Side chain replacements in an antibody Fv against galectin

The most distinctive residue of this galectin site was the phenylalanine that ends the chain, lying where the antibody's heavy and light loops met. Binding outcomes here, like the structures behind them, were computed predictions and not measurements.

Target: MSSTVPHKTSLPDGLRTGTVMRIRGIVPDKASRFHVNLLCSEDQGADAALHFNPRLDTSEVVFNSMEQGKWGAEERGAGVPFQRGQPFEVLLITAEDGFKAVVGDTPYHNFRHRMPLTRVRALEVSGDVLLDSVRIF

Starting Fv: VH: QITLKESGPTLVKPTQTLTLTCTVSGFSLTDYAVNWIRQPPGKALEWLGVILSDGIKEYNAAFMSRLTITKDNSKNQVVLTMNNMDPVDTATYYCAREGDSISENGLEYWGQGTLVTVSS VL: DIQMTQSPSSLSASVGDRVTITCKASQDVYNKLAWYQQKPGKAPKLLIYDASSRATGVPDRFSGSGYGTDFTFTISSLQPEDIATYFCQQLLWLNATFGQGTKLEIK

Structure prediction before any mutation:
Amino acid sequence: MSSTVPHKTSLPDGLRTGTVMRIRGIVPDKASRFHVNLLCSEDQGADAALHFNPRLDTSEVVFNSMEQGKWGAEERGAGVPFQRGQPFEVLLITAEDGFKAVVGDTPYHNFRHRMPLTRVRALEVSGDVLLDSVRIF
Amino acid sequence: QITLKESGPTLVKPTQTLTLTCTVSGFSLTDYAVNWIRQPPGKALEWLGVILSDGIKEYNAAFMSRLTITKDNSKNQVVLTMNNMDPVDTATYYCAREGDSISENGLEYWGQGTLVTVSS
Amino acid sequence: DIQMTQSPSSLSASVGDRVTITCKASQDVYNKLAWYQQKPGKAPKLLIYDASSRATGVPDRFSGSGYGTDFTFTISSLQPEDIATYFCQQLLWLNATFGQGTKLEIK
Repeated sequence: MSSTVPHKTSLPDGLRTGTVMRIRGIVPDKASRFHVNLLCSEDQGADAALHFNPRLDTSEVVFNSMEQGKWGAEERGAGVPFQRGQPFEVLLITAEDGFKAVVGDTPYHNFRHRMPLTRVRALEVSGDVLLDSVRIF
Repeated sequence: QITLKESGPTLVKPTQTLTLTCTVSGFSLTDYAVNWIRQPPGKALEWLGVILSDGIKEYNAAFMSRLTITKDNSKNQVVLTMNNMDPVDTATYYCAREGDSISENGLEYWGQGTLVTVSS
Repeated sequence: DIQMTQSPSSLSASVGDRVTITCKASQDVYNKLAWYQQKPGKAPKLLIYDASSRATGVPDRFSGSGYGTDFTFTISSLQPEDIATYFCQQLLWLNATFGQGTKLEIK
């Protein structure tokens, strides 16, 4: 059973090394892009420790952060492990040095930490995605 | 005080359906997942499945064709249903919950377990 | 399914000994590994989560280490009440698989 997007999960104690965020869904046939954000508050315009942004329309996957309303330096993963019309599973693994993105069972990209994990207060999934589940463990 | 308690029949005949209820206290099923685990006598623990706080279910692939997990948040009950029981399904069945915070992984709170014997 | 293999299947040790049990995962589980103690006739008790973090109230003679596929559980000085079967469990992948267990006896 699908969850509605935008989806938010509260993280009142923030993230710790070892926290895993598992996102399962389907990329719609006409998807442009979707994102998973690790936000510093549930308010609009919140800073983001991670912006994870698969872009089917430009064939890229962008990783970034936002601090004080300003985007940081963009990082891009190698290849695009998402396809329109196909299901996906993403793990965002909180390691000591960064967030490790795993797509399917394949390591994809490591995004080094740019801010303290204790600032994170919410996970958000939004955009062109049919969301099946989000589990944080 | 957090508790989980398994209840249901202790003897089931082959081919019958097993229904077990896990009654929880001290926490809300809207906040925490509940897992089912079984242990055949003298053998290893087997993870059966989980029902998440939002009602999403995940099953061990070996059992998913005959296993259903449901819950009633207002009654503090999680229900395991397993069809087509066989003597090899004889085991102690447990329900269990993860630790208090996201960072405390693993199954910290367990019921006492209930032995289910499947025999003619 | 991910396979969790414990070694040894059983062991005997004396009070005061250092005891080491290993668990190997067939796939990378990062740090998502737990250790349980189960005494006869009782439900399992969580000892270690996230490979190395002790659960609340667990004595510090119990410890865990490892990352990825190779994990170690250690009792630094074996006590009589530590007679039990010990299980590992991976918590990253679907079918949160347990190891087959290690039965610990005291000589």

Numbering ran sequentially along each chain, with no antibody scheme. At the start, the light chain covered a hydrophobic patch of target Val20, Leu91, Ile93 and Phe137, while heavy chain glutamates paired with target Arg22, Arg24 and Arg135. Each step was compared with the parent, the best design so far, and replacements were carried forward only when they ranked higher.

The first step was light Y30L, at a CDR-L1 tyrosine that rested against target Ile93. It ranked far lower than the parent. No reliable pose emerged; perhaps leucine could not cover this edge of the patch as a broad ring did.

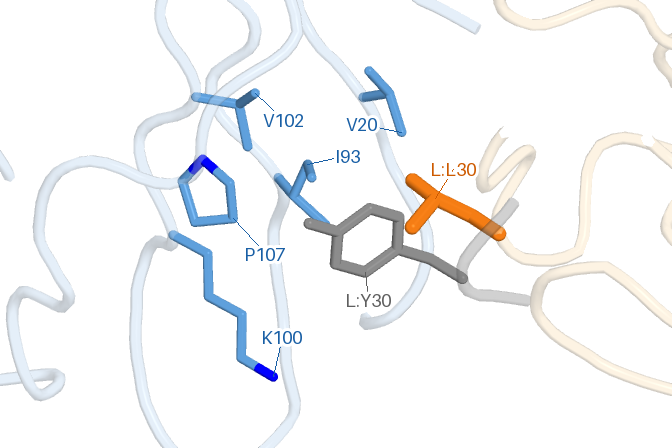
Light Y30L, with the old side chain gray, the new one orange, and target residues including Ile93 and Val102 blue. The close-ups each come from a single predicted structure, whose polar contacts are dashed; the text counts only contacts that most of the models share.

Light K32H replaced a lysine that hydrogen bonded to the backbone of target Gly18 and Phe137 and lay against Gly18 and Val20. The variant ranked far lower and could not be placed with confidence. Histidine, shorter and mostly neutral, probably could not bridge those backbone groups.

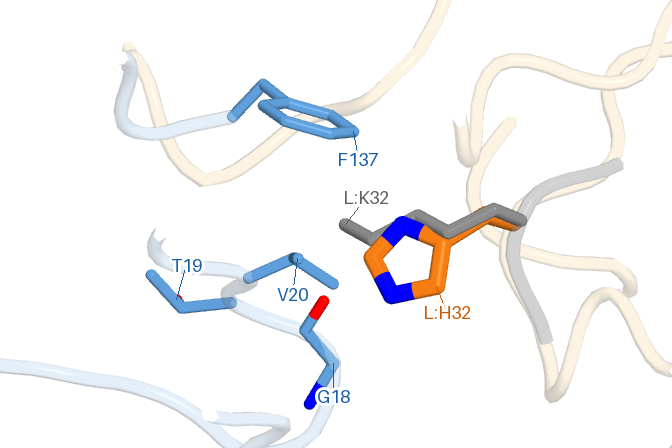
Light K32H laid onto the parent's pose, with target Gly18, Val20 and Phe137.

Light D50Q changed a CDR-L2 aspartate with no consistent target contact. This too ranked far lower, with an uncertain pose. The contacts did not explain the drop.

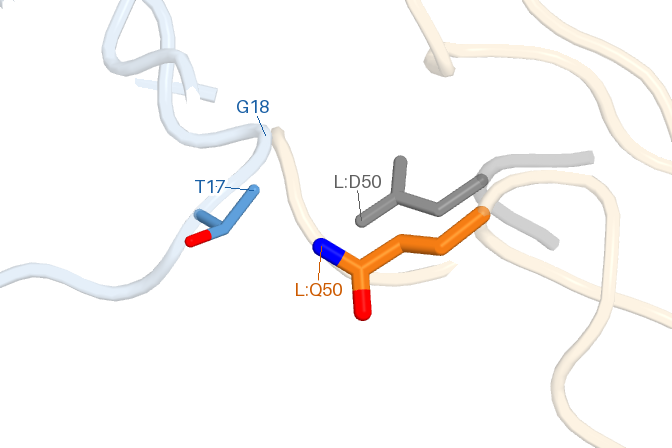
Light D50Q laid onto the parent's pose, near target Thr17 and Gly18.

The next step combined heavy I56M, light Y30R and light L92T. The isoleucine had touched target Ser133, the tyrosine Ile93, and the leucine Val20, Leu91 and Phe137. Together they ranked far lower, with no dependable pose. Two polar residues facing the hydrophobic patch were a plausible cause, but no single replacement could be blamed.

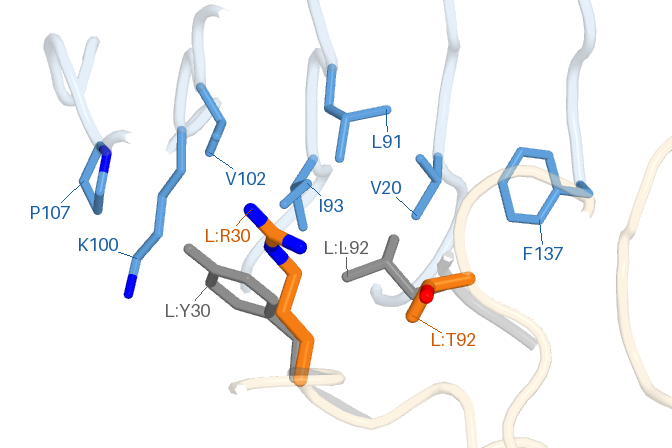
Light Y30R and L92T laid onto the parent's pose, with target Val20, Leu91, Ile93 and Phe137.

Light L91H altered a CDR-L3 leucine that only grazed target Phe137. It ranked far lower, and its placement was unclear. So slight a contact explained little, though the leucine may have supported the surrounding loops.

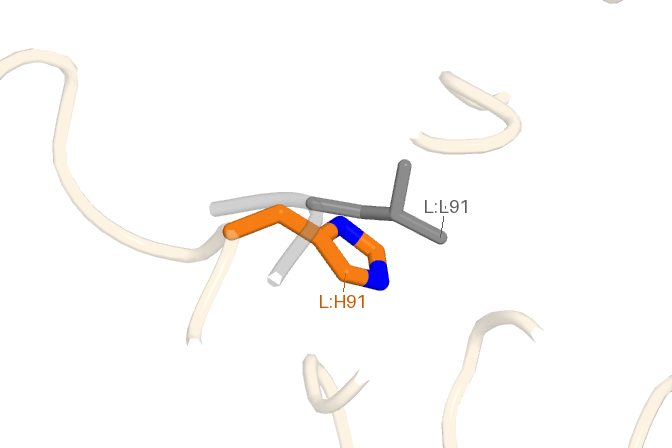
Light L91H, with no target residue close enough to draw.

Light L92F put an aromatic ring in place of the leucine nestled against target Val20, Leu91 and Phe137. The result ranked far lower and gave no trustworthy pose. Since phenylalanine is also hydrophobic, size or shape was the likely problem.

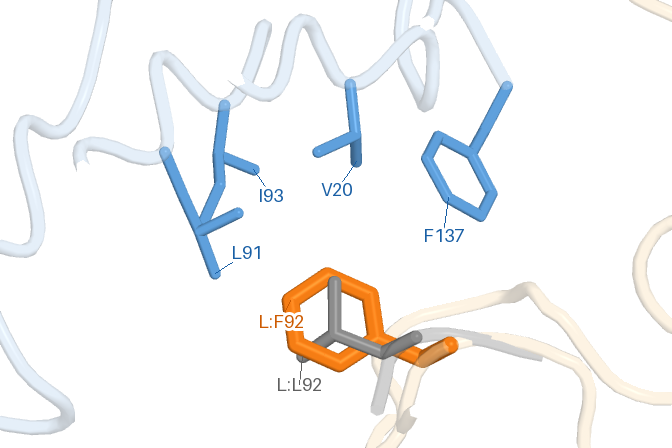
Light L92F among target Val20, Leu91, Ile93 and Phe137.

In CDR-H3, heavy S103Y replaced a serine that touched and hydrogen bonded to target Arg16. It ranked far higher and became the parent. The tyrosine hydrogen bonded to the backbone of target Asp13 and Gly14 and lay against Asp13 and Arg16, while heavy Ile102 lost contact with target Ile136. Longer reach and a broader surface probably accounted for the gain.

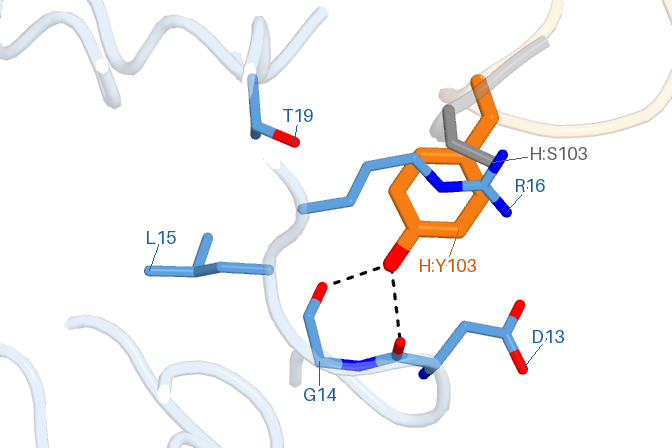
Heavy S103Y beside target Asp13, Gly14 and Arg16.

Heavy E104A shortened the adjacent glutamate, which had no lasting contact with the target. This ranked far higher and was carried forward with S103Y. Heavy Ala104 formed a backbone-to-backbone hydrogen bond with target Ile136 and sat against Phe137. Heavy Ile56 gained contact with target Ser3, and heavy Glu58 a hydrogen bond to Ser133, while heavy Tyr103 let go of target Asp13 and Arg16. Removing a long, charged side chain may have let the loop settle against the target's last strand.

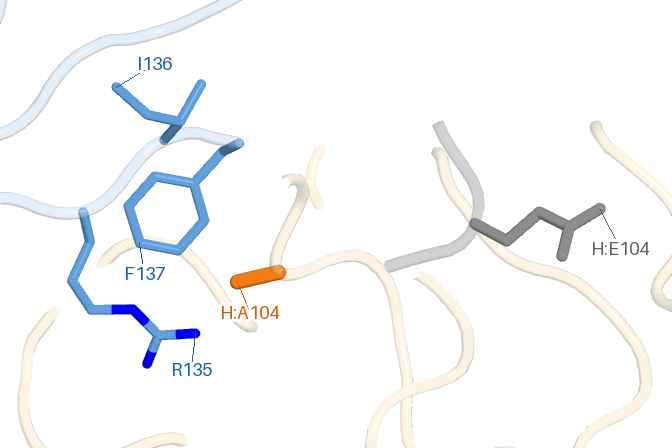
Heavy E104A with target Arg135, Ile136 and Phe137, the old binder laid onto the new pose.

Heavy E98D trimmed one methylene from the glutamate that formed a salt bridge with target Arg135. The design ranked far lower. Aspartate held no steady target contact, suggesting that the same charge was of little use without the reach.

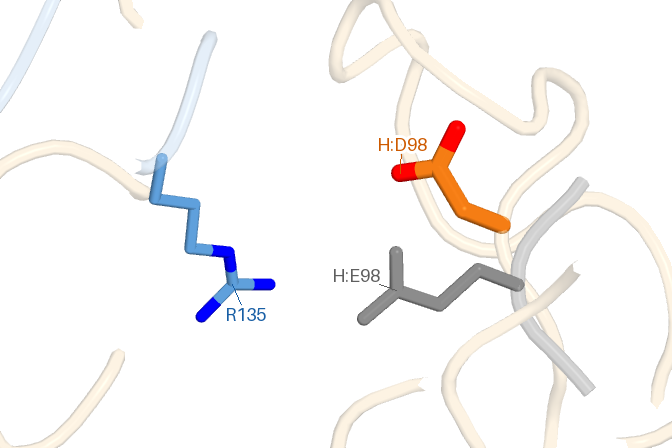
Heavy E98D opposite target Arg135.

Heavy I56T changed the CDR-H2 isoleucine lying against target Ser3 and Ser133. It ranked about level, so the parent stayed. Threonine kept only the Ser3 contact, while heavy Tyr103 picked up target Leu11 and Asp13. The small losses and gains may have cancelled.

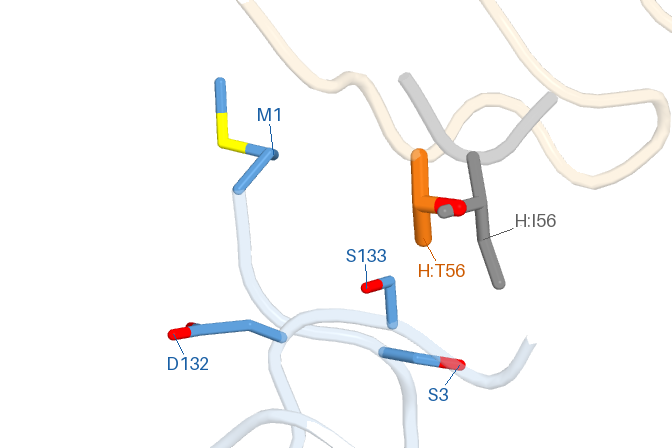
Heavy I56T near target Ser3, Asp132 and Ser133.

Light L94I swapped a leucine that brushed target Arg22 and Arg24 for its isomer. The ranking hardly moved, and the replacement was not kept. Isoleucine rested against Arg24, a peripheral contact that apparently added little.

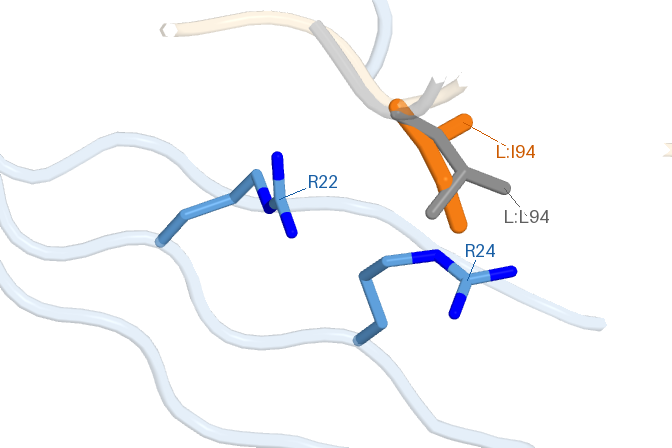
Light L94I beside target Arg22 and Arg24.

Heavy A104P replaced the alanine that paired with the backbone of target Ile136 and touched Phe137. It ranked far lower. Proline touched Ile136 but made neither of alanine's interactions, and the heavy Ile56 contact with target Ser3 and heavy Glu58 contacts with Ser133 disappeared. Proline has no amide hydrogen and restricts the backbone, either of which could have spoiled the pairing.

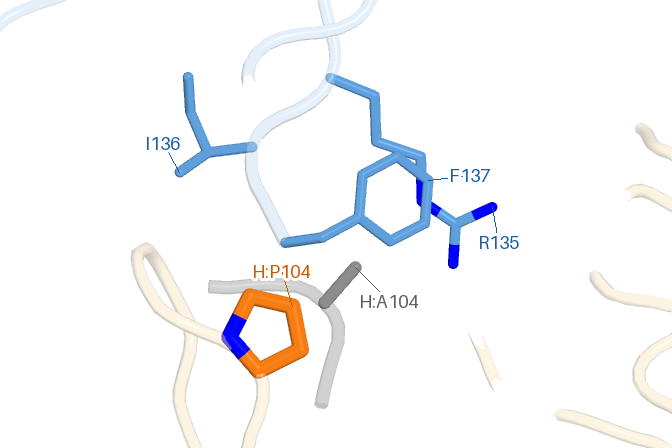
Heavy A104P against target Arg135, Ile136 and Phe137.

Light Y30G removed the side chain that covered target Ile93. This variant ranked far lower, without a convincing pose. Taken with the leucine result, it suggested that the position needed tyrosine's large, flat surface.

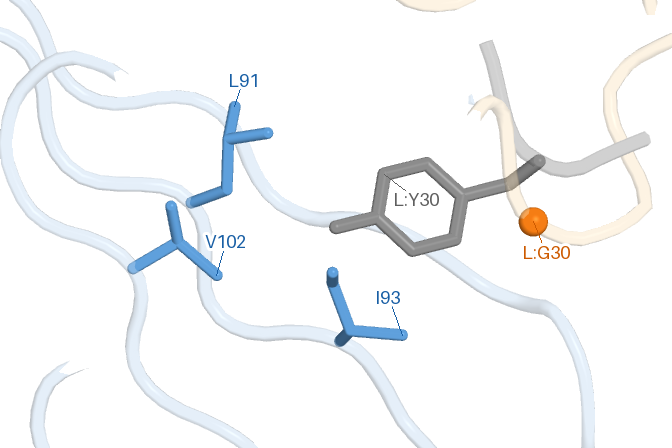
Light Y30G near target Leu91, Ile93 and Val102.

Heavy Y103G removed a ring that, in the current parent, lay against target Ile136 and Phe137. The step ranked far lower. Glycine only skimmed those residues and Thr19. Heavy Ile56 lost target Ser3 and heavy Glu58 lost Ser133, although light Tyr30 and Trp93 gained target Lys100 and Asp105, respectively. Lost packing and a looser loop were both plausible causes.

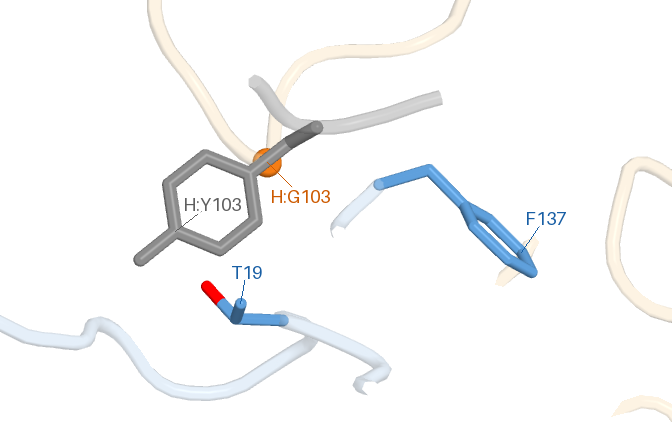
Heavy Y103G with target Thr19 and Phe137, the old binder laid onto the new pose.

Heavy D54F replaced a CDR-H2 aspartate in marginal contact with target His7. It ranked far lower and left the pose unresolved. The contacts offered no clear reason, though aspartate often stabilizes tight turns.

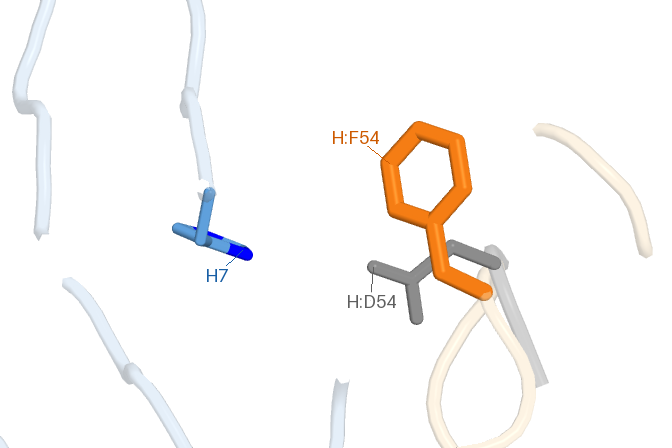
Heavy D54F laid onto the parent's pose, near target His7.

Heavy K57M, E58S and Y103D came together. The lysine had scarcely reached target Met1, the glutamate had formed salt bridges with Arg22 and Arg135 and a hydrogen bond with Ser133, and the tyrosine had covered Ile136 and Phe137. The combination ranked far lower, with no reliable placement. Losing the salt bridges or the ring could have been responsible, but the effects were not separable.

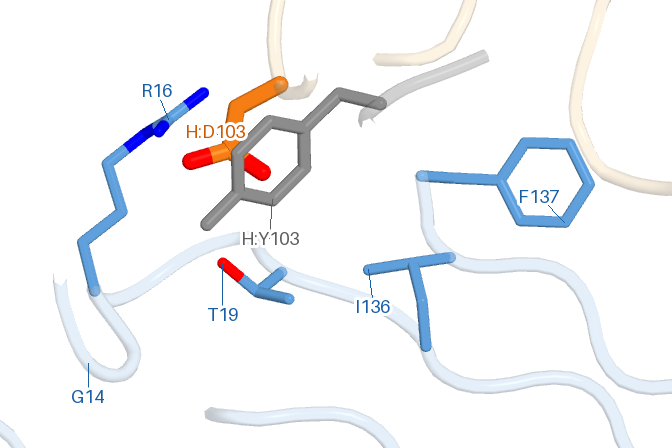
Heavy Y103D laid onto the parent's pose, with target Gly14, Arg16, Ile136 and Phe137.

Another step joined heavy G55L, heavy K57L and light L94Q. The glycine had no stable target contact, the lysine grazed target Met1, and the leucine brushed Arg22 and Arg24. The set ranked higher and was kept. Heavy Leu55 lay against target His7, Leu131, Asp132 and Ser133, and its backbone hydrogen bonded to that of Val134. Heavy Leu57 made no steady contact, and light Gln94 only skimmed target Arg24. Heavy Ile56 left target Ser3 and Ser133 for Arg135, which heavy Leu52 no longer touched. The contacts pointed toward Leu55, but no variant tested it alone.

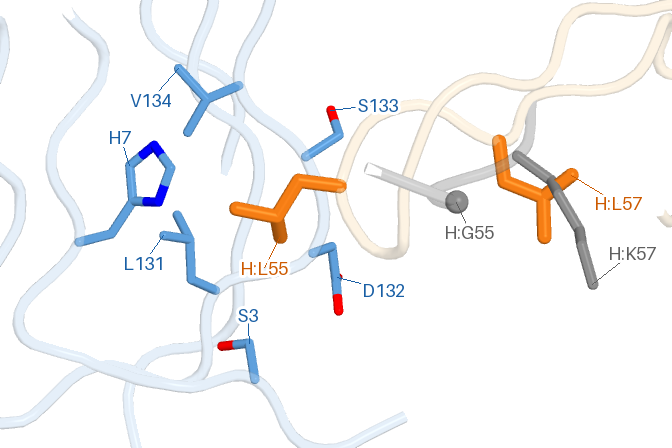
Heavy G55L and K57L with target His7, Leu131, Ser133 and Val134, the old binder laid onto the new pose.

The best design overall carried heavy G55L, K57L, S103Y and E104A with light L94Q. It ranked far higher than the start, and its interface was predicted with confidence.

Final Fv: VH: QITLKESGPTLVKPTQTLTLTCTVSGFSLTDYAVNWIRQPPGKALEWLGVILSDLILEYNAAFMSRLTITKDNSKNQVVLTMNNMDPVDTATYYCAREGDSIYANGLEYWGQGTLVTVSS VL: DIQMTQSPSSLSASVGDRVTITCKASQDVYNKLAWYQQKPGKAPKLLIYDASSRATGVPDRFSGSGYGTDFTFTISSLQPEDIATYFCQQLLWQNATFGQGTKLEIK

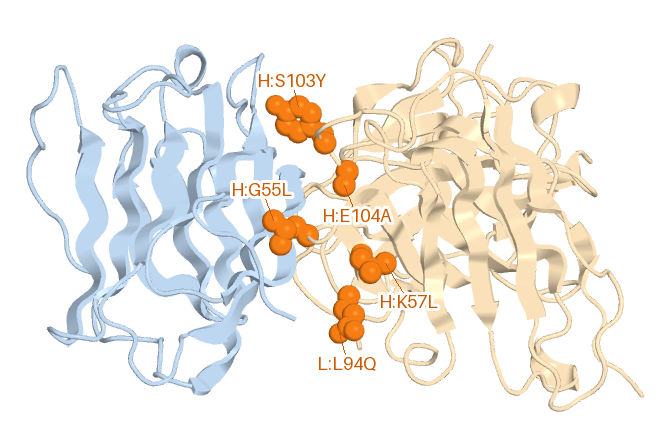
The final complex, with the target pale blue, the binder pale orange, and side chains that differ from the start as orange spheres.

The predictions favored a binder that surrounded the target's last strand. In CDR-H3, that meant tyrosine at heavy 103, covering target Thr19, Ile136 and Phe137 and reaching the Gly14 backbone, and a small residue at heavy 104 able to pair with the Ile136 backbone. Heavy 98 needed glutamate's length to meet target Arg135. Less directly supported were glutamate at heavy 58, facing target Arg22 and Arg24, and leucine at heavy 55. On the light chain, the predictions favored Tyr30 and Leu92 over the hydrophobic patch, with Lys32 bridging to the target backbone.

Heavy 56 and light 94 tolerated modest changes. The predictions went against shortening the charged contacts, putting proline at heavy 104, stripping the ring from heavy 103 or light 30, and enlarging light 92. They also favored keeping light Asp50, light Leu91 and heavy Asp54, where little contact with the target did not mean a residue was free to change.